Client: My target is a DUF2867 domain-containing protein from Actinomycetota, possibly just one domain of it: MTEQLPFLDEHRIVVPADAETTWRAVNQVVERFSGRLATGYAWAVGAADLKAAGPRPLAEGSTVPGFRVAAAEPPRLLALAGRHRFSEYRLTFRLEPGPEGQTLVRAESRARFPGVFGAGYRLLVIGSGGHVLGMRRMLGTIARLARN

The starting design is a 72-residue minibinder: SEKENAKFHLRLAREIFEVMIKAKSPEEAAEAKKEETAKVKAEHPEVTDEQLKEMAALGLVMVFLYKFFNGQ

Folding the sequences together gives this model.
């Protein structure tokens, strides 16, 4: 099927580092999806991908809890896809030139929430502000890691 | 509507969440979840076993969000 998932939102940050350094920070943050809380969440929602596996550095077919890499084009694009009992989703990082040799990171989310339980999950996660807060924290972490 | 049905199922999932968040251990939480799920089934016989699994999973999501927002 060539139909894209519905657009949800996009968050962005200017990272004070070049694209290569920023790319490494994005990869490091994605590898942190293997942490205890994220793994427990993935299990609770019945995510299709539950283990960190596959190629490293991250490439098409690599997995972390909750996600599979659908495309990796270093240092410009990392597309993650996933699904669980309440949602099918895609998280795409695009690294673009920013001012003064810095890097603009755009994190685009697309998702559908099928059925009554998907709708309930959407109200719970999106309606609460949890998704927005999580995305903002993630981008802040990328910027912090790229400085070091 | 689908939104109104979602709110109904979220209310039932909240009942499961409330018993789980009071538990003092993972074992107590698992027992509370099992007991409350059975109670929901008895009180709402139109809810299928598959729907109960979905509601229990939503209850777990509520536990994670509660901890996330409260810094736990």
């Amino acid at each position: 099927m060539t139909e894209q998932l519905p657009f949800l939102d996009e968050h962005r940050i200017v990272v004070p580092a070049d694209a290569e350094t920023t790319w490494r920070a994005v990869n490091q943050v994605v590898e942190r999806f293997s942490g205890r809380l994220a793994t427990g969440y993935a299990w609770a929602v019945g995510a299709a991908d539950l283990k960190a596996a596959g190629p490293r550095p991250l490439a098409e077919g690599s997995t972390v809890p909750g996600f599979r890499v659908a495309a990796a084009e270093p240092p410009r694009l990392l597309a993650l896809a996933g699904r669980h009992r309440f949602s099918e989703y895609r998280l795409t990082f695009r690294l673009e030139p920013g001012p003064e040799g810095q890097t603009l990171v755009r994190a685009e989310s697309r998702a559908r929430f099928p059925g009554v339980f998907g709708a309930g999950y959407r109200l719970l996660v999106i309606g609460s502000g949890g998704h927005v807060l999580g995305m903002r924290r993630m981008l802040g972490t990328i910027a912090r890691l790229a400085r070091n | 509507s689908e939104k109104e049905n979602a709110k109904f199922h979220l209310r039932l999932a909240r009942e499961i969440f409330e018993v789980m968040i009071k538990a003092k251990s993972p074992e107590e939480a698992a027992e509370a979840k099992k007991e409350e799920t059975a109670k929901v089934k008895a009180e709402h016989p139109e809810v299928t076993d598959e729907q109960l699994k979905e509601m229990a999973a939503l209850g777990l999501v509520m536990v994670f969000l509660y901890k996330f927002f409260n810094g736990q």

What does the site look like?

Consultant: It is largely hydrophobic. Target helices supply Leu37, Tyr41 and a stretch from Val116 to Arg137, while a loop adds Arg85 and Phe86. The binder lays helix 3 along this surface, with helix 1 beside target residues 115 to 123. All structures here, and every verdict on whether a swap helps, hurts or leaves binding alone, are computed rather than measured.

Client: What does the first trial, Asn5Ser+Lys53Gly+Leu65Phe, do to the binder?

Consultant: It is predicted to weaken binding. Leu65, in helix 3, rests against the target's Leu124 and Val125; phenylalanine keeps Val125 but trades Leu124 for Tyr41. The binder's Leu58 and Phe64 also lose some packing. Ser5 sits more closely against target Val116, and position 53 only grazes target Arg85 either way. The larger ring may unsettle the helix, though the swaps aren't separated here.

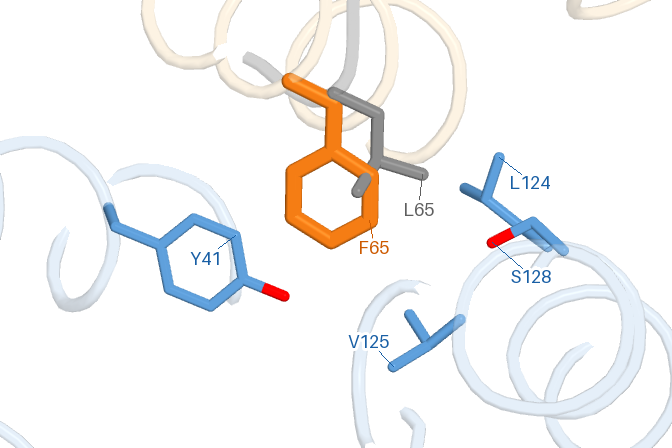
Leu65Phe, with the old side chain in gray, the new in orange, and target Tyr41, Leu124, Val125 and Ser128 in blue. Only one of the repeated predictions is pictured each time, with dashes for its possible hydrogen bonds; a bond that most other predictions lack is treated as absent in the text.

Client: And Ala57Glu+Leu58Val+Val61Leu?

Consultant: Computed binding goes down sharply, and no reliable bound arrangement emerges. The original helix 3 residues cover a patch that includes the target's aromatic Tyr41, Phe86 and Tyr121. Adding a charge while reshaping that surface may spoil the fit.

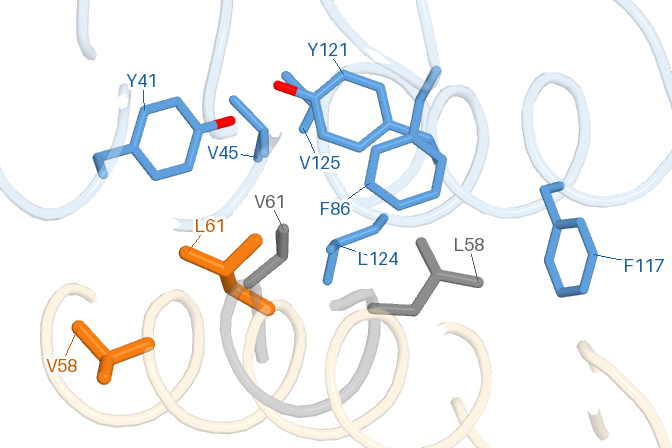
Val61Leu and Leu58Val among target Tyr41, Phe86, Tyr121 and Leu124.

Client: How about Glu54His+Ala57Ile+Leu65Phe?

Consultant: This variant is predicted to bind more weakly. His54 still touches target Arg85 but lacks glutamate's salt bridge to it. Ile57 keeps alanine's partners, while Phe65 lets go of target Leu124. Packing thins elsewhere along helix 3 too, and no single swap can be blamed.

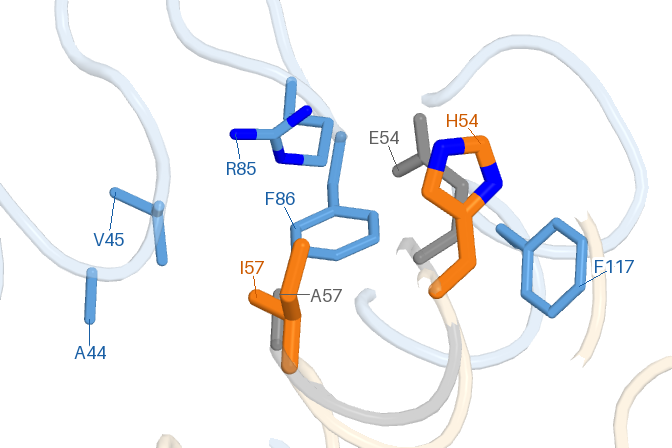
Glu54His and Ala57Ile beside target Arg85, Phe86 and Phe117.

Client: What happens with Glu2Val+Leu10Met, in helix 1?

Consultant: The pair is predicted to be neutral, so the start remains the current lead. Glu2 lies against target Gly115, Val116 and Ala119, whereas valine merely brushes Val116. Met10 keeps target Gly120 and exchanges Leu123 for Leu124, suggesting some latitude in the hydrophobic packing there.

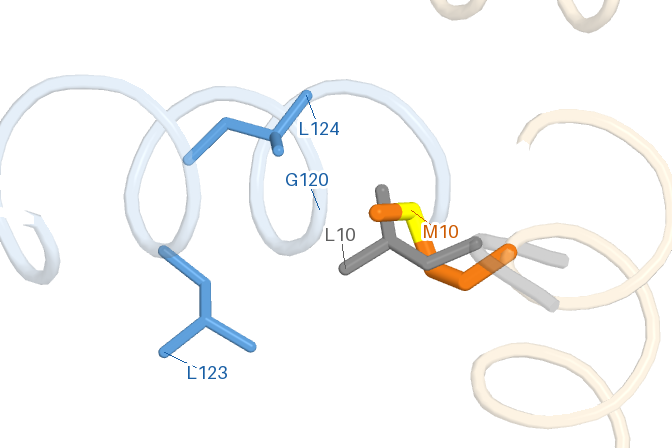
Leu10Met with target Gly120, Leu123 and Leu124.

Client: And Phe64Leu?

Consultant: That is predicted to be deleterious. The ring, on helix 3, spans target Leu37, Gly40 and Tyr41, but leucine reaches only Tyr41. A broad, flat side chain probably covers the surface over the glycine better.

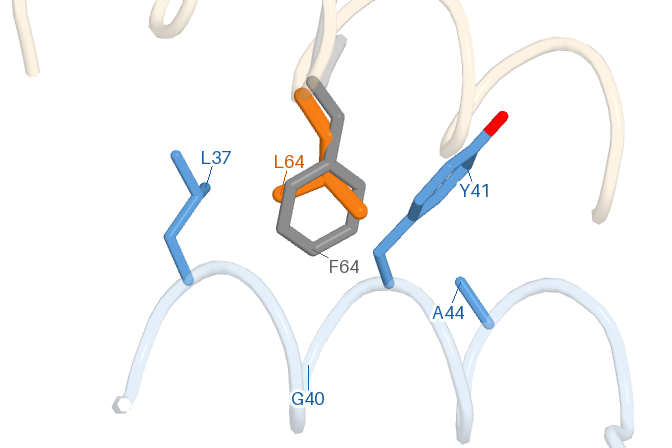
Phe64Leu facing target Leu37, Gly40, Tyr41 and Ala44.

Client: What about Phe64His+Leu65Val+Phe69Ser?

Consultant: It is predicted to be severely damaging, and the binder can't be placed with confidence. Besides altering positions 64 and 65, it removes the ring that lies on target Ser128, Gly130 and Leu133. The end of helix 3 likely loses too much hydrophobic surface.

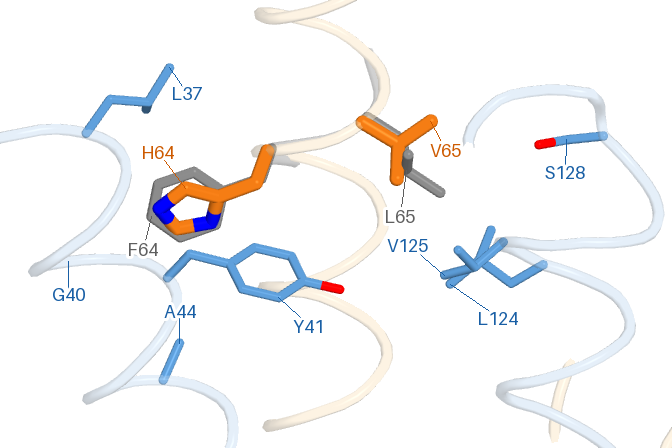
Phe64His and Leu65Val near target Leu37, Tyr41, Leu124 and Val125.

Client: How does Glu54Asn fare?

Consultant: It is predicted to bind far more tightly and becomes the current lead. The salt bridge to target Arg85 gives way to a hydrogen bond, and Asn54 touches target Phe86 as well as Phe117. A short, neutral amide may suit these aromatic neighbours better than a charge that is costly to bury. The binder's Asn5 and Leu10 also gain contact with target Val116 and Leu124, respectively, although its Lys53 now sits near the similarly charged Arg85.

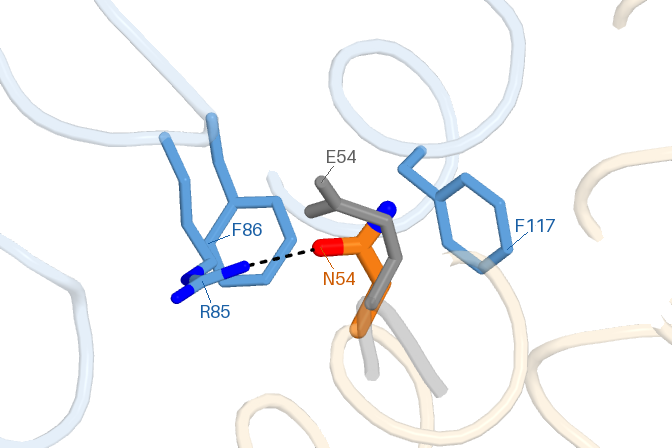
Glu54Asn with target Arg85, Phe86 and Phe117.

Client: With Asn54 carried forward, what does Glu2Lys+Met55Gly do?

Consultant: Computed binding goes down steeply. Lys2 has no lasting hold on the target, and Gly55 scarcely reaches target Phe117, which methionine leans on. Glycine may also destabilize helix 3, but its effect can't be separated from the charge reversal.

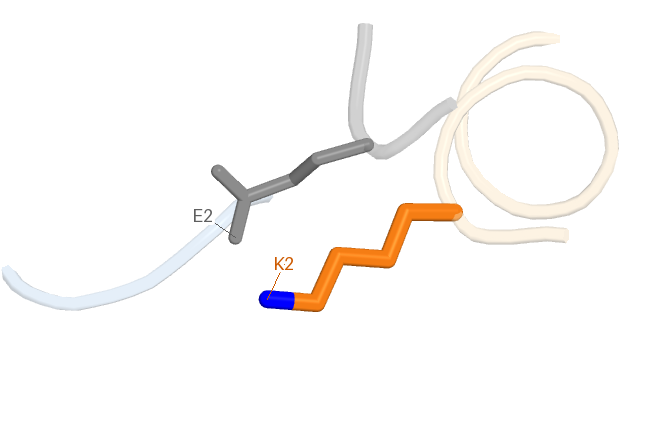
Glu2Lys, with the old binder laid onto the new pose and no target residue near enough to draw.

Client: And Leu10Gln+Leu58Tyr+Phe68Gln?

Consultant: That variant is predicted to bind much more weakly. Each new side chain hydrogen-bonds to the target backbone: Gln10 at Gly120, Tyr58 at Phe117 and Tyr121, and Gln68 at Gly130. However, position 10 gives up packing against target Leu123 and Leu124, and position 68 against Gly134 and Arg137. The new bonds probably don't repay the lost hydrophobic contact and the cost of taking polar groups out of water.

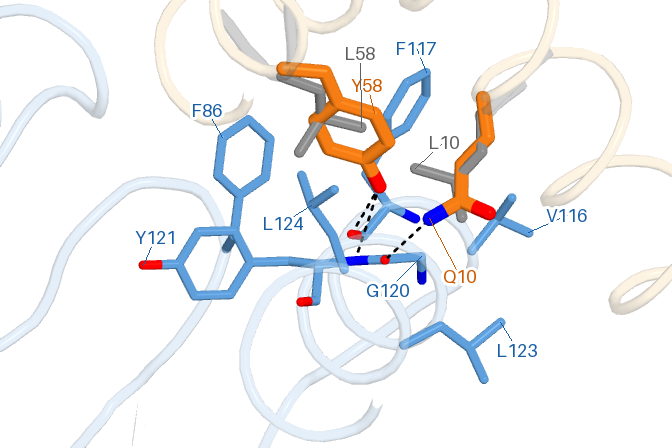
Leu58Tyr and Leu10Gln around target Phe117, Gly120, Tyr121 and Leu124.

Client: What about Asn54Arg?

Consultant: It is predicted to weaken binding. Arginine still lies against target Phe86 and Phe117, but the hydrogen bond to Arg85 disappears. Another positive charge near that target arginine may add to the cost.

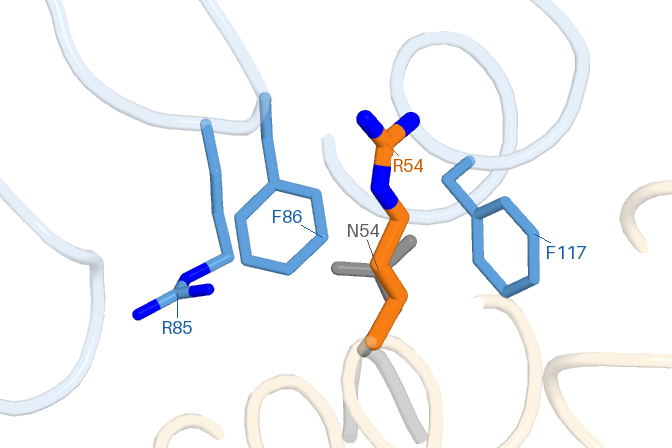
Asn54Arg beside target Arg85, Phe86 and Phe117.

Client: How does Leu65Asn compare with the current lead?

Consultant: Computed binding goes down. Asparagine forms a hydrogen bond to the backbone of target Leu124, but forfeits leucine's packing against Leu124 and Val125. This patch appears to prefer a nonpolar partner.

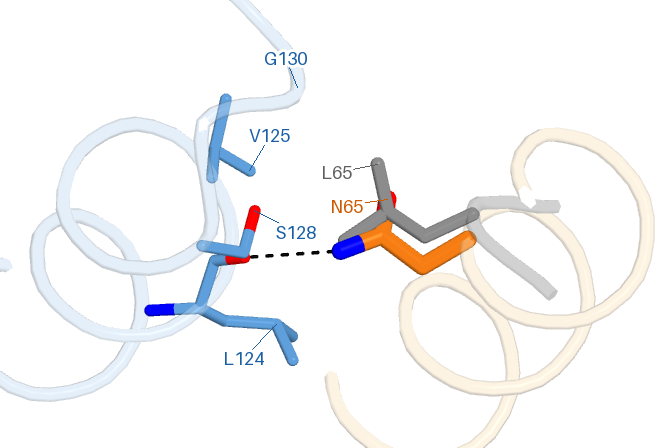
Leu65Asn with target Leu124, Val125, Ser128 and Gly130.

Client: And Leu65Phe by itself?

Consultant: It is predicted to be deleterious. The ring retains target Val125 but loses Leu124, and the binder's Glu2 and Leu10 shed contacts too. So shape seems to matter here as well as hydrophobicity.

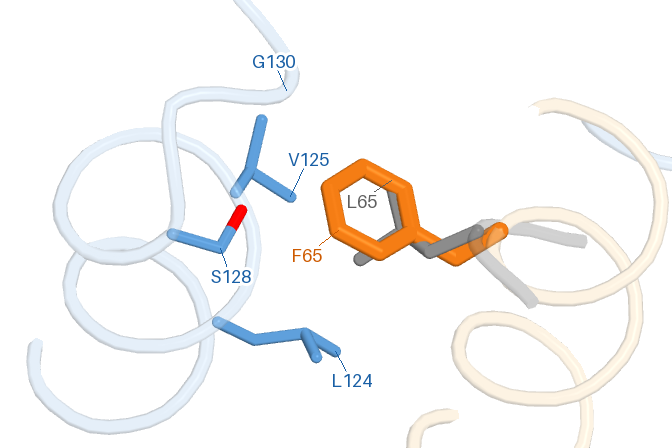
Leu65Phe facing target Leu124, Val125, Ser128 and Gly130.

Client: What comes of Phe68Val+Phe69Arg?

Consultant: The pair is predicted to be damaging. Phe68 covers target Leu133, Gly134 and Arg137, while valine only skims Leu37 and Arg137. Arg69 replaces the ring's packing with a hydrogen bond to target Ser128. Reduced coverage at the helix tip plausibly explains it, though either swap could be responsible.

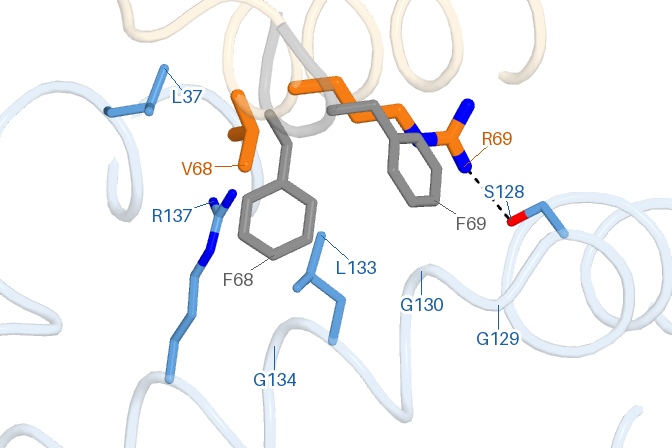
Phe69Arg and Phe68Val near target Ser128, Leu133, Gly134 and Arg137.

Client: And Glu2Leu+Val61Trp?

Consultant: Together they are predicted to weaken binding greatly, leaving no trustworthy model of the complex. Val61 nestles among target Tyr41, Tyr121 and Leu124, where tryptophan is probably too bulky. That is an inference, especially as position 2 also changes.

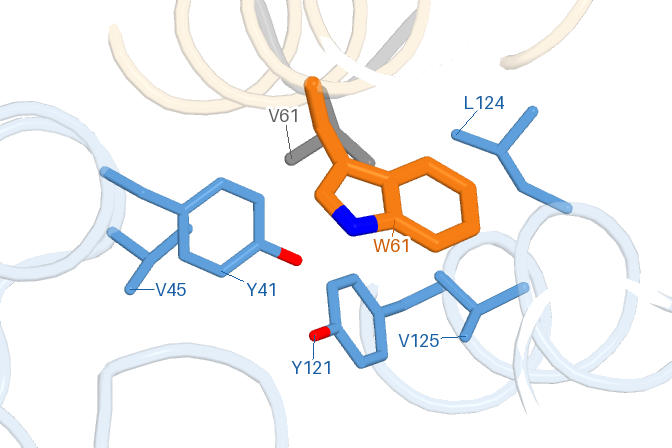
Val61Trp laid onto the earlier design's pose, among target Tyr41, Tyr121 and Leu124.

Client: What about Ala57Ile+Phe69Ile?

Consultant: This is predicted to be beneficial, and both swaps join Asn54 in the current lead. Where Ala57 touches only target Phe86, isoleucine also reaches Val45 and Arg85, perhaps filling spare room. Ile69 loses target Gly129 but keeps Ser128, Gly130 and Leu133. Neither earns the credit alone, and Ile57 also appears in the earlier His54 and Phe65 variant with weaker predicted binding.

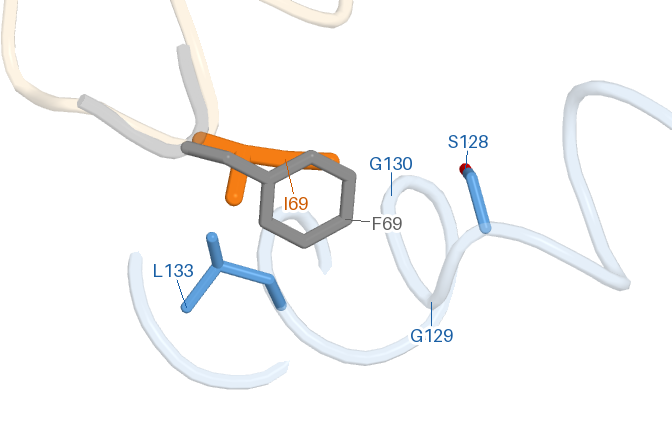
Phe69Ile against target Ser128, Gly129, Gly130 and Leu133.

Client: From there, what does Lys7Ala+Leu65Val do?

Consultant: It is predicted to bind more weakly. Lys7, in helix 1, has only a glancing contact with target Leu123 to lose. Val65 hardly reaches target Leu124 and Val125, so the shorter side chain there is the likelier cause, although helix 1 also loses packing.

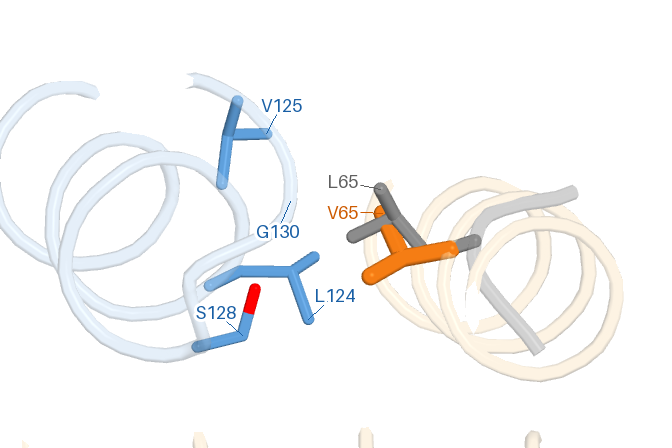
Leu65Val beside target Leu124, Val125, Ser128 and Gly130.

Client: And Asn5Gln+Glu43Lys+Met55Ile?

Consultant: Computed binding goes up, and all three enter the current lead. Position 5 stays on target Val116, position 55 stays on target Phe117, and position 43, in the binder's helix 2, makes no stable contact either way. The contacts don't explain this gain.

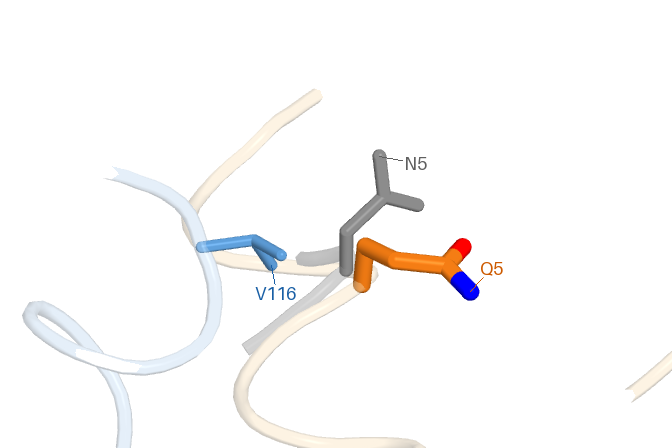
Asn5Gln next to target Val116.

Client: How does Glu2Ile+Lys7Arg+Glu36Met fare?

Consultant: It is predicted to be tolerated, with no clear change, so the current lead stands. Ile2 keeps target Val116 but drops Gly115, Arg7 grazes target Leu123 as lysine does, and position 36 in helix 2 remains outside the interface.

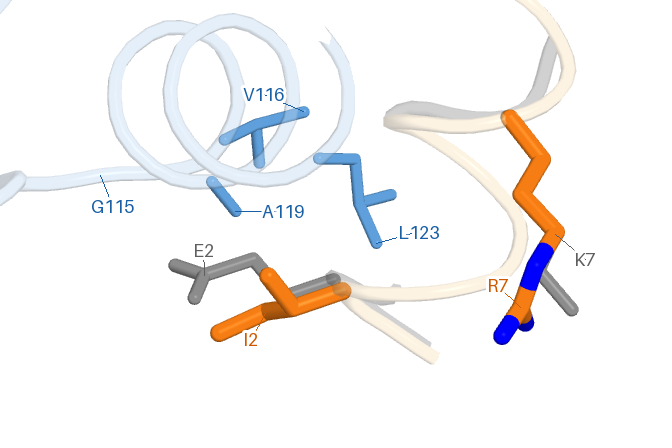
Glu2Ile and Lys7Arg with target Gly115, Val116, Ala119 and Leu123.

Client: Which design ranks highest overall?

Consultant: The one carrying Asn5Gln+Glu43Lys+Glu54Asn+Met55Ile+Ala57Ile+Phe69Ile. It is predicted to bind far more tightly than the start, with a confidently modelled interface. Its sequence is: SEKEQAKFHLRLAREIFEVMIKAKSPEEAAEAKKEETAKVKAKHPEVTDEQLKNIAILGLVMVFLYKFINGQ

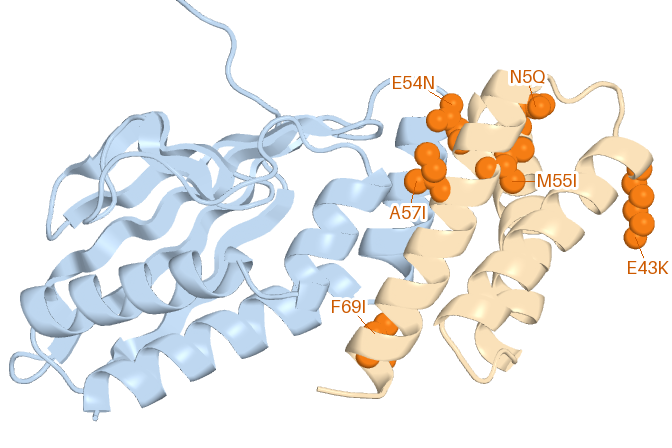
The whole final complex, with the target pale blue, the binder pale orange, and side chains that differ from the start as orange spheres.

Client: So what does this target want from a binder?

Consultant: The predictions favor a closely fitted hydrophobic face on helix 3, with a short, neutral hydrogen-bonding residue facing target Arg85. Single swaps give the firmest evidence: asparagine over glutamate or arginine at binder position 54, phenylalanine over leucine at 64, and leucine over asparagine or phenylalanine at 65.

Combined swaps suggest keeping the binder's Leu58, compact Val61 and aromatic Phe68, with isoleucine at 55, 57 and 69. Helix 1 appears more forgiving, accepting leucine or methionine at 10 and several residues at 2. The predictions argue against bulk at 61, glycine at 55, and trading hydrophobic packing for hydrogen bonds at 10, 65, 68 or 69.